Target, thioesterase domain-containing protein from leotiomyceta: MRESIRLISATGPPSNQKVSCVFELTVTPNFSNRMGNMHGGAVALVFDMATTMCQAPVARQNYWEFGGVSRTLTVTYLRPVRMGMTIEIRCEVLQIGARLATIRGEFWDKADGRLLSVCEHNKVSIQFTGKAAL

Starting nanobody, numbered sequentially from its first residue: QVQLQESGGGLVQPGGSLRLSCAASGSTFIIDFMGWYRQVPGKERELVATITRDGITVFADSARGRFTISRGNAKNTVYLQMNNLKPEDTAVYYCWSFMFSGHSAATWGQGTQVTVSS

Structure prediction before any mutation:
């Protein structure tokens, strides 16, 4: 199986540091449209996944224990993400409580340091049967 | 509502191998991402590996080269083949799933213990 995405670093609870992650992706044809650019839908999918994975380690008893669902995902496309680029996907949890989380994502061109896309992802925690979040 | 059941954990000697399995129920759709996190007591859960429905993988550096991830889309199953196991791989391994379509949802399994010691 061909590896496409690699976690480079992660920071998070219980420290006083912000919860953040950096992933690396080299854009392959599987992500690209026929013009050689990463499809806008693929950008959104990668942001959704990466920001969710960044937030995932906060889970503990009675706190995001069963994960969460997306309420909104907003993507702003600033520059094309071209096939063959290596990008950094920088994620940071901006705010998190027992019910709601807001995570920022950014695509950066690793070669020249230019910002390619940004996202804001709002998530709601879910509860499993037998427990209510009151 | 997706529910995840892990299996395949256990006690193994250093250098040994284990294969973890996870089956998802409660979805008639192919789950977009399935994979594994692990947790040592007193520490955060950390990524091991995930795989998309299309076979795209995400690995932590600690797992690269020793671990292989695969999935069966028809039954929403995911497998982690762990080779050349080391004492530092001792942890509870949690199956994790992520459903992109409809509304995105991330869920956890109950965990399976992996212990690597002589």
């Amino acid at each position: 199986m061909r590896e496409s995405i690699r976690l480079i670093s992660a920071t998070g609870p219980p420290s006083n540091q912000k919860v953040s992650c950096v992933f690396e992706l080299t854009v392959t044809p599987n992500f690209s449209n026929r013009m050689g650019n990463m499809h806008g839908g693929a950008v959104a999918l990668v942001f959704d996944m990466a920001t969710t994975m960044c937030q995932a380690p906060v889970a503990r008893q009675n706190y995001w224990e069963f994960g969460g669902v997306s309420r909104t995902l907003t993507v702003t496309y600033l520059r094309p993400v071209r096939m063959g680029m290596t990008i950094e996907i920088r994620c940071e949890v901006l705010q998190i409580g027992a019910r709601l989380a807001t995570i920022r994502g950014e695509f950066w061109d690793k070669a020249d340091g230019r910002l390619l896309s940004v996202c804001e992802h709002n998530k709601v925690s879910i509860q499993f049967t037998g427990k209510a979040a009151l | 509502q997706v529910q995840l059941q892990e299996s395949g954990g256990g006690l193994v000697q250093p250098g040994g191998s284990l294969r973890l399995s996870c089956a998802a129920s409660g979805s008639t759709f192919i789950i977009d991402f399935m994979g594994w996190y692990r947790q040592v007591p007193g520490k955060e859960r950390e990524l091991v590996a995930t795989i998309t429905r299309d076979g795209i993988t995400v690995f932590a550096d600690s797992a690269r080269g020793r671990f292989t991830i695969s999935r069966g889309n028809a039954k929403n199953t995911v497998y982690l083949q762990m080779n050349n196991l080391k004492p530092e791989d001792t942890a509870v391994y949690y199956c994790w799933s992520f459903m992109f379509s409809g509304h995105s949802a991330a869920t956890w399994g109950q965990g399976t213990q992996v212990t690597v010691s002589s």

Both the structures and the effects of each change described here are inferred by computation, from how well a structure prediction model rates the interface, and nothing has been measured.

### Variant 1: D54->V

Problem: Rate D54->V, in CDR2, as positive, negative or null for affinity.

Solution: Negative, most likely, and by a large predicted margin, so the starting design remains the incumbent. D54 has no steady contact with the target, and V54 is not placed with any confidence. The swap trades a negative charge for a greasy side chain, but the contacts do not explain so large a drop.

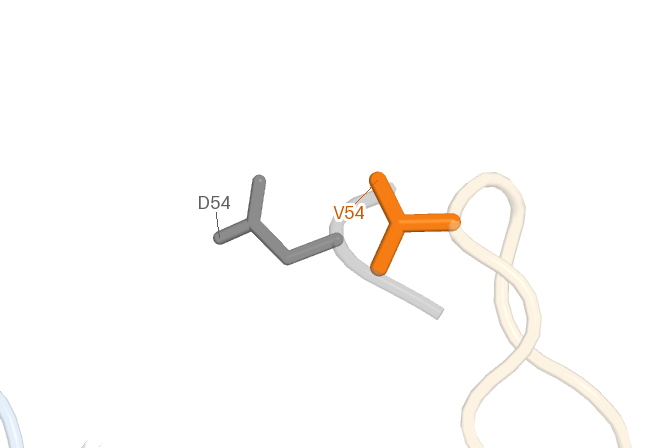
Close-up of D54->V, with the old side chain in gray and the new one in orange; no target residue, which would be blue, is close enough to be drawn. In every panel, a dashed line is a polar contact in that particular model; the text follows the consensus of the predictions, so the two can differ.

### Variant 2: I51->V + G55->R + V58->K

Problem: Would you expect I51->V + G55->R + V58->K, all in CDR2, to loosen this binder's hold on the target?

Solution: Yes, it is predicted to loosen, and the incumbent stays. Before the swaps, V58 nestles among the target's I5, F23, M49 and M53, while I51 has no steady contact and G55 only grazes the target's R2. None of the three new side chains is placed confidently. A likely contributor is K58, whose charge suits that greasy patch poorly, though the three swaps are not separated.

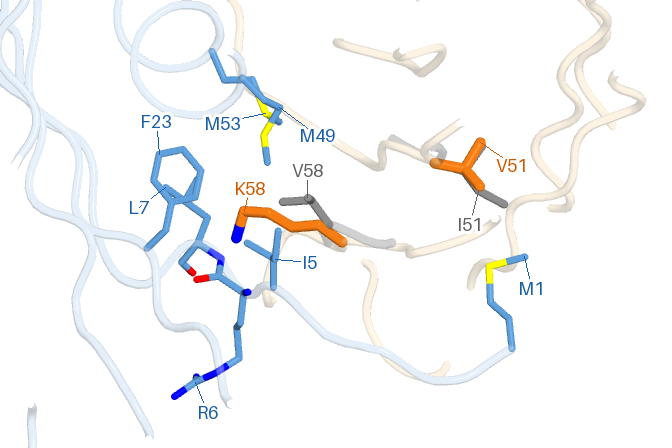
Close-up of V58->K and I51->V, laid onto the earlier design's pose, near the target's M1, I5, R6, L7, F23, M49 and M53.

### Variant 3: F59->P

Problem: Good or bad for binding: F59->P, at the end of CDR2?

Solution: Bad, by prediction, and the incumbent stays. The backbone of F59 hydrogen-bonds with the backbones of the target's I5 and L7. P59 keeps no steady contact, and the whole binder settles in a different pose. Proline lacks the backbone N-H that other residues have, which probably makes this strand-like pairing hard to keep.

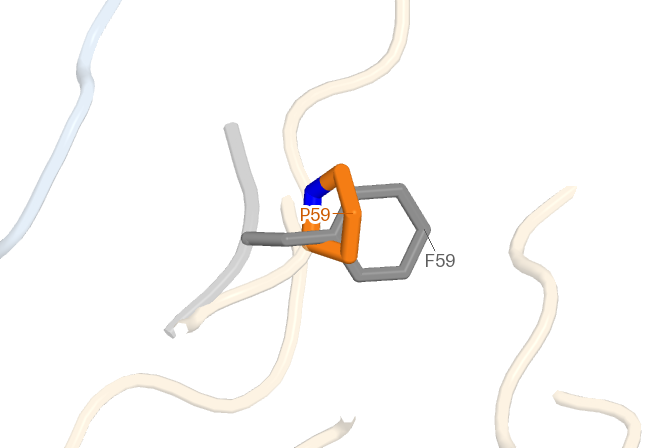
Close-up of F59->P, with the old binder laid onto the new pose; no target residue is close enough to be drawn.

### Variant 4: V58->I + A105->E

Problem: Honestly, is V58->I + A105->E bad news for binding?

Solution: No, it's neutral news: predicted binding is about the same, and the incumbent is kept without either swap. In CDR2, I58 still rests on the target's I5, M49 and M53, though F23 drops from the list. In CDR3, A105 only brushes the target's G68 and V69, whereas E105 lies against V69 and I126. That extra contact is with greasy residues, which offer a carboxylate no charge partner, perhaps why it adds little.

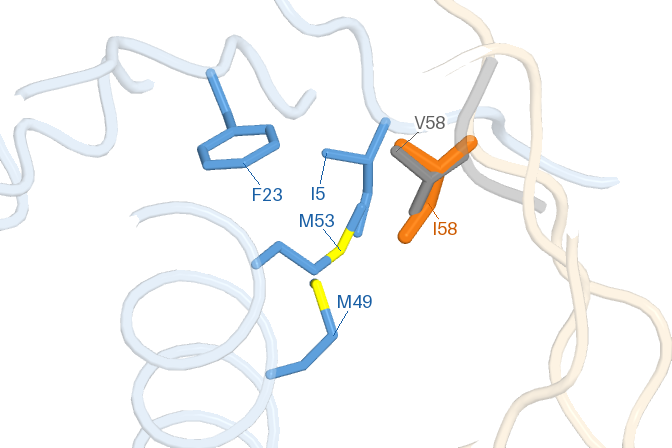
Close-up of V58->I beside the target's I5, F23, M49 and M53.

### Variant 5: W96->Y + F98->L

Problem: Rate W96->Y + F98->L, both in CDR3, as positive, negative or null for affinity.

Solution: Negative, most likely, so the incumbent stays. W96 covers the target's T52 and M53, and F98 covers D48 and T52. Neither replacement is placed confidently. Both are smaller than what they replace, so lost contact area is a plausible cause, but the pair cannot be split.

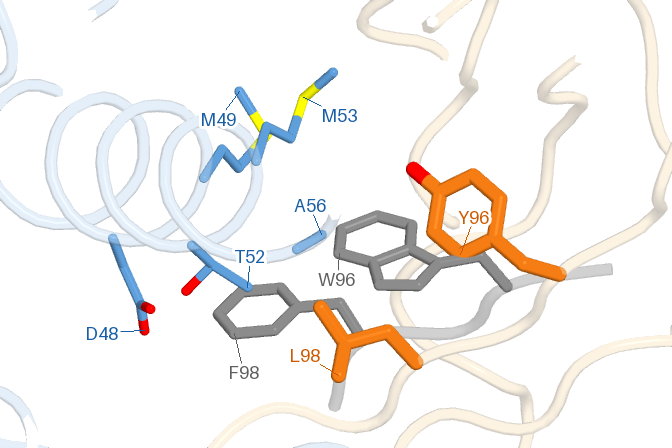
Close-up of F98->L and W96->Y near the target's D48, M49, T52, M53 and A56.

### Variant 6: T52->A + V58->I + A105->E

Problem: Would you expect T52->A + V58->I + A105->E to loosen this binder's hold on the target?

Solution: No, it is predicted to tighten it, and all three swaps carry forward in a new incumbent. I58 touches the target's I5, F23, M49 and M53, as V58 does, and E105 again lies against V69 and I126. Those two swaps alone were neutral, so the gain appears to come with T52->A in CDR2. Yet neither T52 nor A52 has a steady target contact, and Y37 even loses its hydrogen bond to the backbone of the target's M53. The contacts leave the gain unexplained.

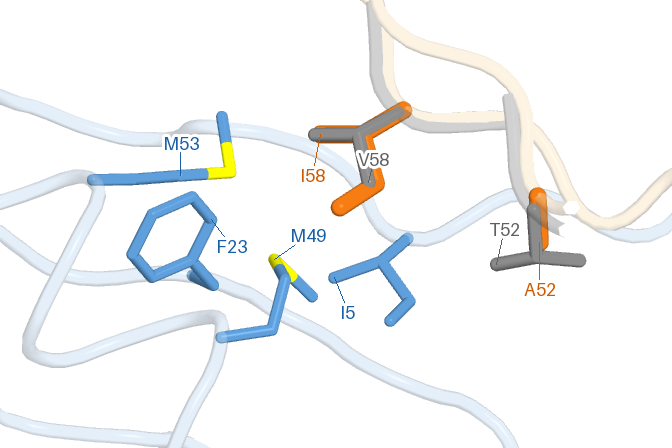
Close-up of V58->I and T52->A near the target's I5, F23, M49 and M53.

### Variant 7: I56->N + I58->Y + E105->T

Problem: Good or bad for binding: I56->N + I58->Y + E105->T?

Solution: Bad, by prediction, and the incumbent stays. N56 moves from grazing the target's F31 to resting on R6. Y58 leaves I5, F23, M49 and M53 for L7, I8 and S9, with a hydrogen bond to the backbone of I8. T105 swaps V69 and I126 for F66. The pose is different, and bulky Y58 may no longer fit the old greasy site, though the three swaps came together.

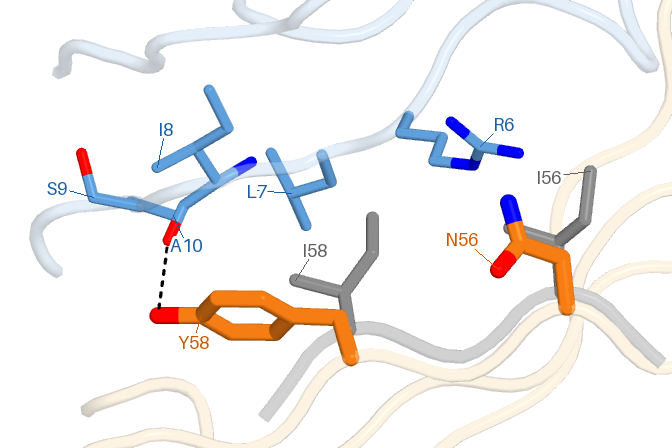
Close-up of I58->Y and I56->N, with the old binder laid onto the new pose, near the target's R6, L7, I8, S9 and A10.

### Variant 8: G55->S

Problem: Is G55->S, in CDR2, bad news for binding?

Solution: No, it's neutral news: predicted binding is about the same, and the incumbent keeps G55. The glycine has no steady contact, and S55 merely grazes the target's R2. So small a side chain probably reaches too little to matter.

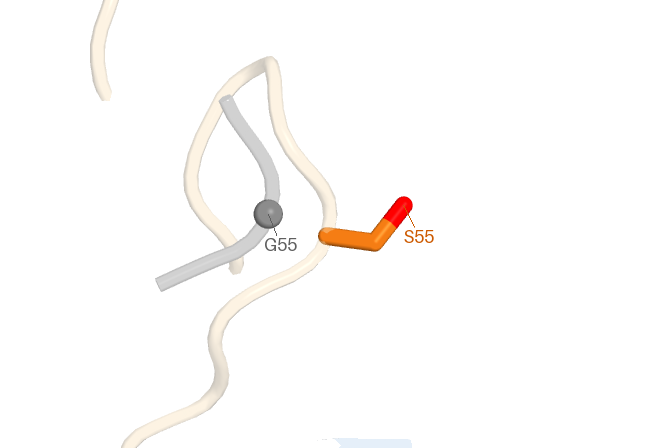
Close-up of G55->S; no target residue is close enough to be drawn.

### Variant 9: S104->I + A106->F

Problem: Rate S104->I + A106->F, both in CDR3, as positive, negative or null for affinity.

Solution: Negative, most likely, and by a large predicted margin; the incumbent stays. S104 hydrogen-bonds to the target's D48 and pairs backbone to backbone with S70. I104 merely packs against D48. F106 gains contact with T52, A56 and G67 but loses the backbone pairing with G68. Isoleucine's side chain cannot hydrogen-bond, a likely part of the loss, although the swaps are not separated.

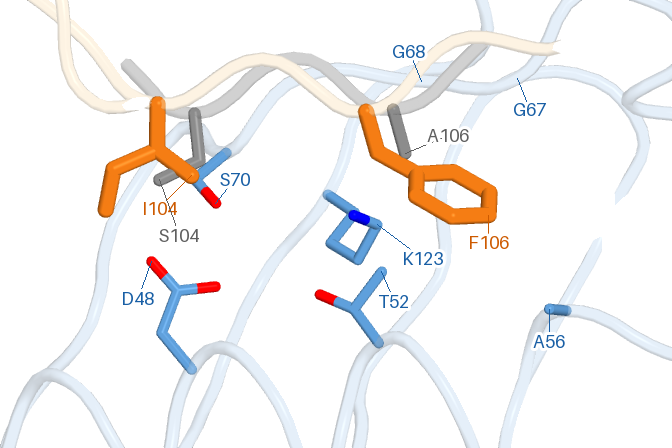
Close-up of A106->F and S104->I near the target's D48, T52, A56, G67, G68, S70 and K123.

### Variant 10: S104->Y

Problem: Would you expect S104->Y to loosen this binder's hold on the target?

Solution: Yes, it is predicted to loosen, and the incumbent stays. Y104 gives up the hydrogen bonds to the target's D48 and S70 and rests on I126 instead. The pose shifts, and A106 loses its backbone pairing with G68. Tyrosine does carry a hydroxyl, so its much larger size is the likelier problem.

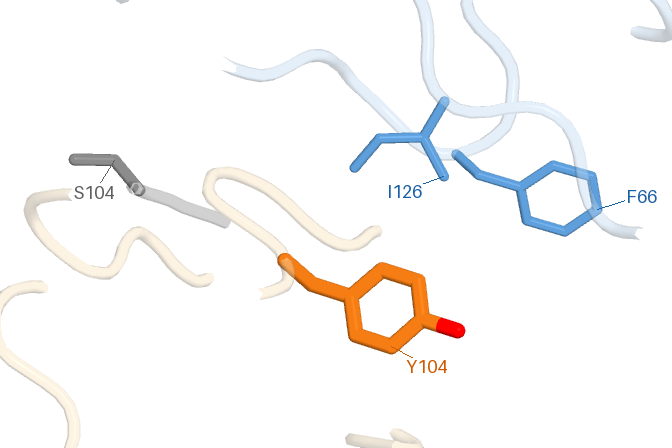
Close-up of S104->Y, with the old binder laid onto the new pose, near the target's F66 and I126.

### Variant 11: F100->Y

Problem: Good or bad for binding: F100->Y, in CDR3?

Solution: Bad, by prediction, and the incumbent stays. Both F100 and Y100 lie against the target's L45 and D48, and the framework residue R45 even gains contact with P57. The added hydroxyl finds no recorded partner, and the contacts do not explain the loss.

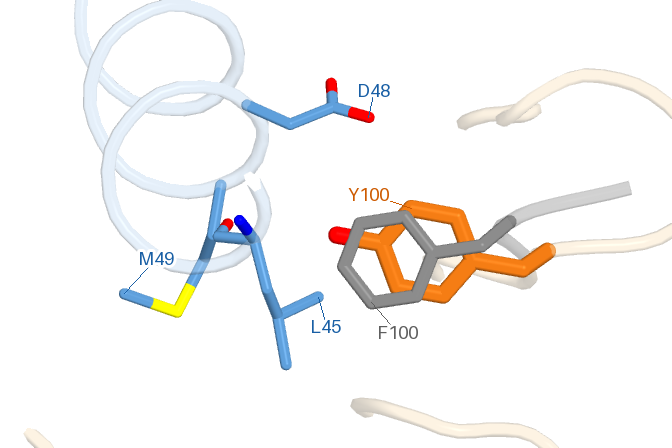
Close-up of F100->Y near the target's L45, D48 and M49.

### Variant 12: I56->H + W96->I + A106->L

Problem: Is I56->H + W96->I + A106->L bad news for binding?

Solution: Yes, predicted binding suffers, and the incumbent stays. H56 gains hydrogen bonds to the target's S4 and to the backbone of R2. L106 keeps its backbone pairing with G68 and adds contact with T52. I96, however, has no steady contact where W96 covered T52 and M53. Losing that broad aromatic surface may outweigh the gains, but the swaps came together.

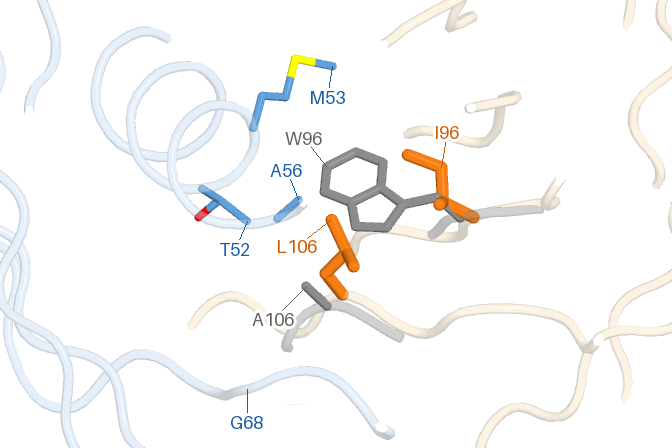
Close-up of A106->L and W96->I near the target's T52, M53, A56 and G68.

### Variant 13: H103->V + A106->H

Problem: Rate H103->V + A106->H, both in CDR3, as positive, negative or null for affinity.

Solution: Positive, most likely, and both swaps carry forward in a new incumbent. V103 rests on the target's V69, which H103 only grazed. H106 keeps the backbone pairing with G68, adds a side-chain hydrogen bond to G68's backbone, and covers T52, G67 and G68. S104 also gains a hydrogen bond to S70, while W96 loses T52 and E105 loses I126. Histidine's mix of ring and polar atoms plausibly suits this spot, though neither swap is tested alone.

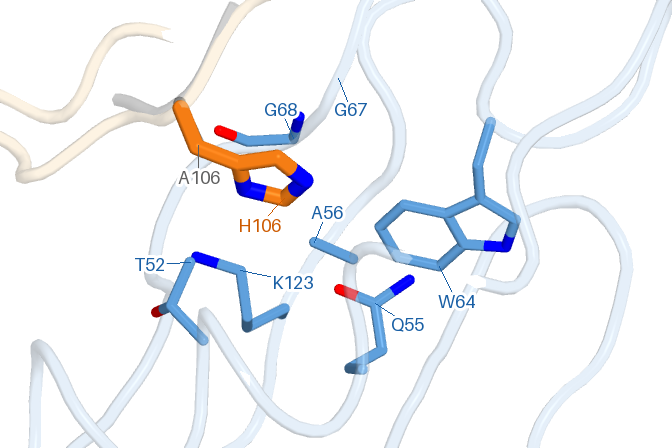
Close-up of A106->H near the target's T52, Q55, A56, W64, G67, G68 and K123.

### Variant 14: S104->V

Problem: Would you expect S104->V to loosen this binder's hold on the target?

Solution: Yes, and by a large predicted margin, so the incumbent stays. S104 hydrogen-bonds to the target's D48 and S70 and pairs with S70's backbone. V104 has none of these bonds, only faint touches on residues such as F66 and K123, in a different pose. Valine's side chain cannot hydrogen-bond, which likely contributes.

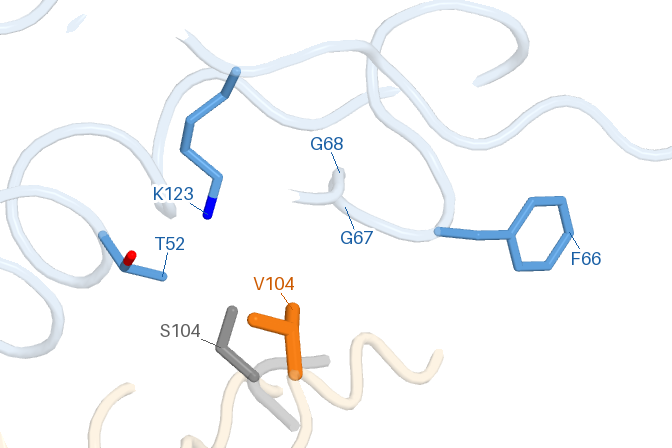
Close-up of S104->V, with the old binder laid onto the new pose, near the target's T52, F66, G67, G68 and K123.

### Variant 15: F98->Y + H106->S

Problem: Good or bad for binding: F98->Y + H106->S?

Solution: Bad, by prediction, and the incumbent stays. Y98 keeps F98's contacts with the target's D48, M49 and T52 and adds hydrogen bonds to D48 and T52. S106 keeps both hydrogen bonds with G68 but loses the packing on T52, G67 and G68, and S104 loses its side-chain bond to S70. Serine's smaller size may be the cost, though the two swaps are not separated.

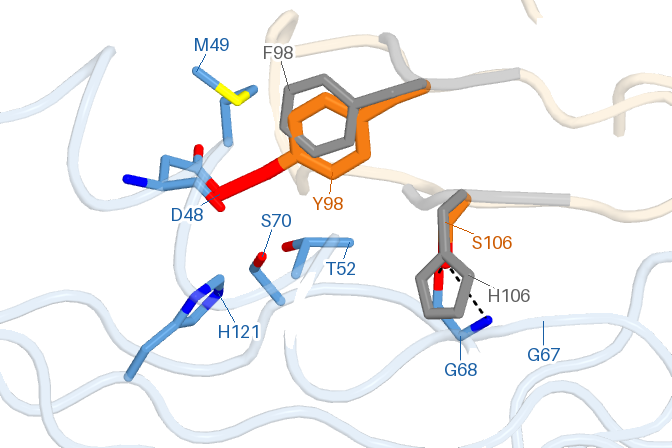
Close-up of H106->S and F98->Y near the target's D48, M49, T52, G67, G68, S70 and H121.

### Variant 16: F100->R

Problem: Is F100->R bad news for binding?

Solution: No, good news: predicted binding rises, and R100 carries forward in a new incumbent. It still lies against the target's L45 and D48, as F100 does, but adds a salt bridge with D48. That pairing of opposite charges is the likely benefit. Elsewhere, Q1 gains contact with I126, and I56 with I5 and F31.

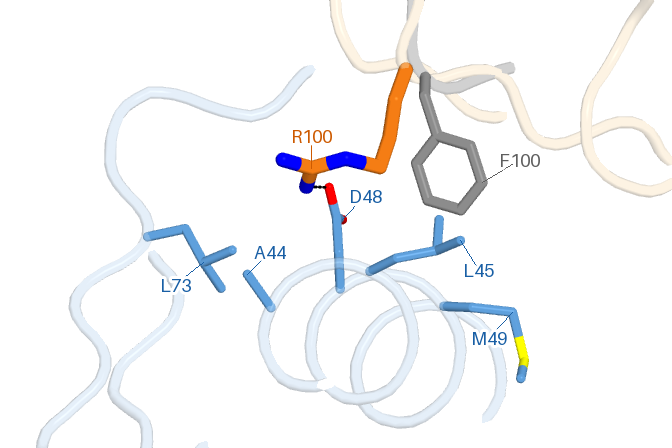
Close-up of F100->R near the target's A44, L45, D48, M49 and L73.

### Variant 17: T57->Y

Problem: Rate T57->Y, in CDR2, as positive, negative or null for affinity.

Solution: Negative, most likely, so the incumbent stays. T57 touches the target's M1; Y57 reaches M1, R2 and E3 and adds a backbone pairing with I5. But Q1 loses I126, Y37 loses A56 and I56 loses I5. The bulkier side chain may gain local contact at the expense of the fit elsewhere.

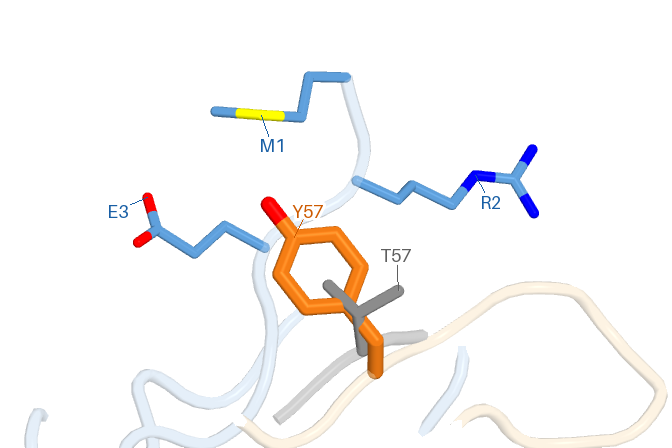
Close-up of T57->Y near the target's M1, R2 and E3.

### The overall best

The best design is the incumbent from variant 16, predicted to be far better than the start. It carries T52->A, V58->I, F100->R, H103->V, A105->E and A106->H: QVQLQESGGGLVQPGGSLRLSCAASGSTFIIDFMGWYRQVPGKERELVATIARDGITIFADSARGRFTISRGNAKNTVYLQMNNLKPEDTAVYYCWSFMRSGVSEHTWGQGTQVTVSS

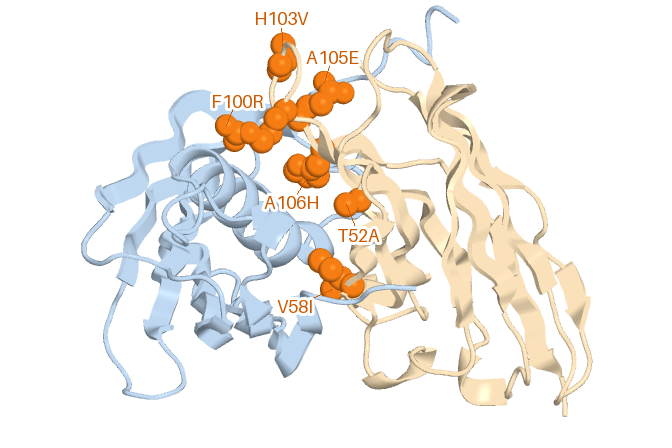
The whole final complex, with the target in pale blue, the binder in pale orange and the side chains that differ from the start as orange spheres.

### What this target wants from a binder

The predictions favor a CDR3 that combines aromatic cover with well-placed polar groups. Position 104 gives the clearest lesson: keep the small, polar serine that bonds to the target's D48 and S70, since isoleucine, tyrosine and valine all fare worse, the first alongside another swap. At 100, arginine can pair with D48, whereas tyrosine does not help. At 106, histidine looks best beside G68, but every test there included other swaps. Large aromatics at 96 and 98 appear worth keeping, with the same caution.

In CDR2, position 58 wants a compact, greasy side chain against the target's I5, M49 and M53; valine and isoleucine both serve, while lysine and tyrosine appear only in losing combinations. Avoid proline at 59 and a bulky tyrosine at 57. Alanine at 52 and aspartate at 54 are favored for reasons the contacts do not show, a reminder that a residue can matter without touching the target. And new contacts alone are no guarantee: several variants gain them and are still predicted to bind less well.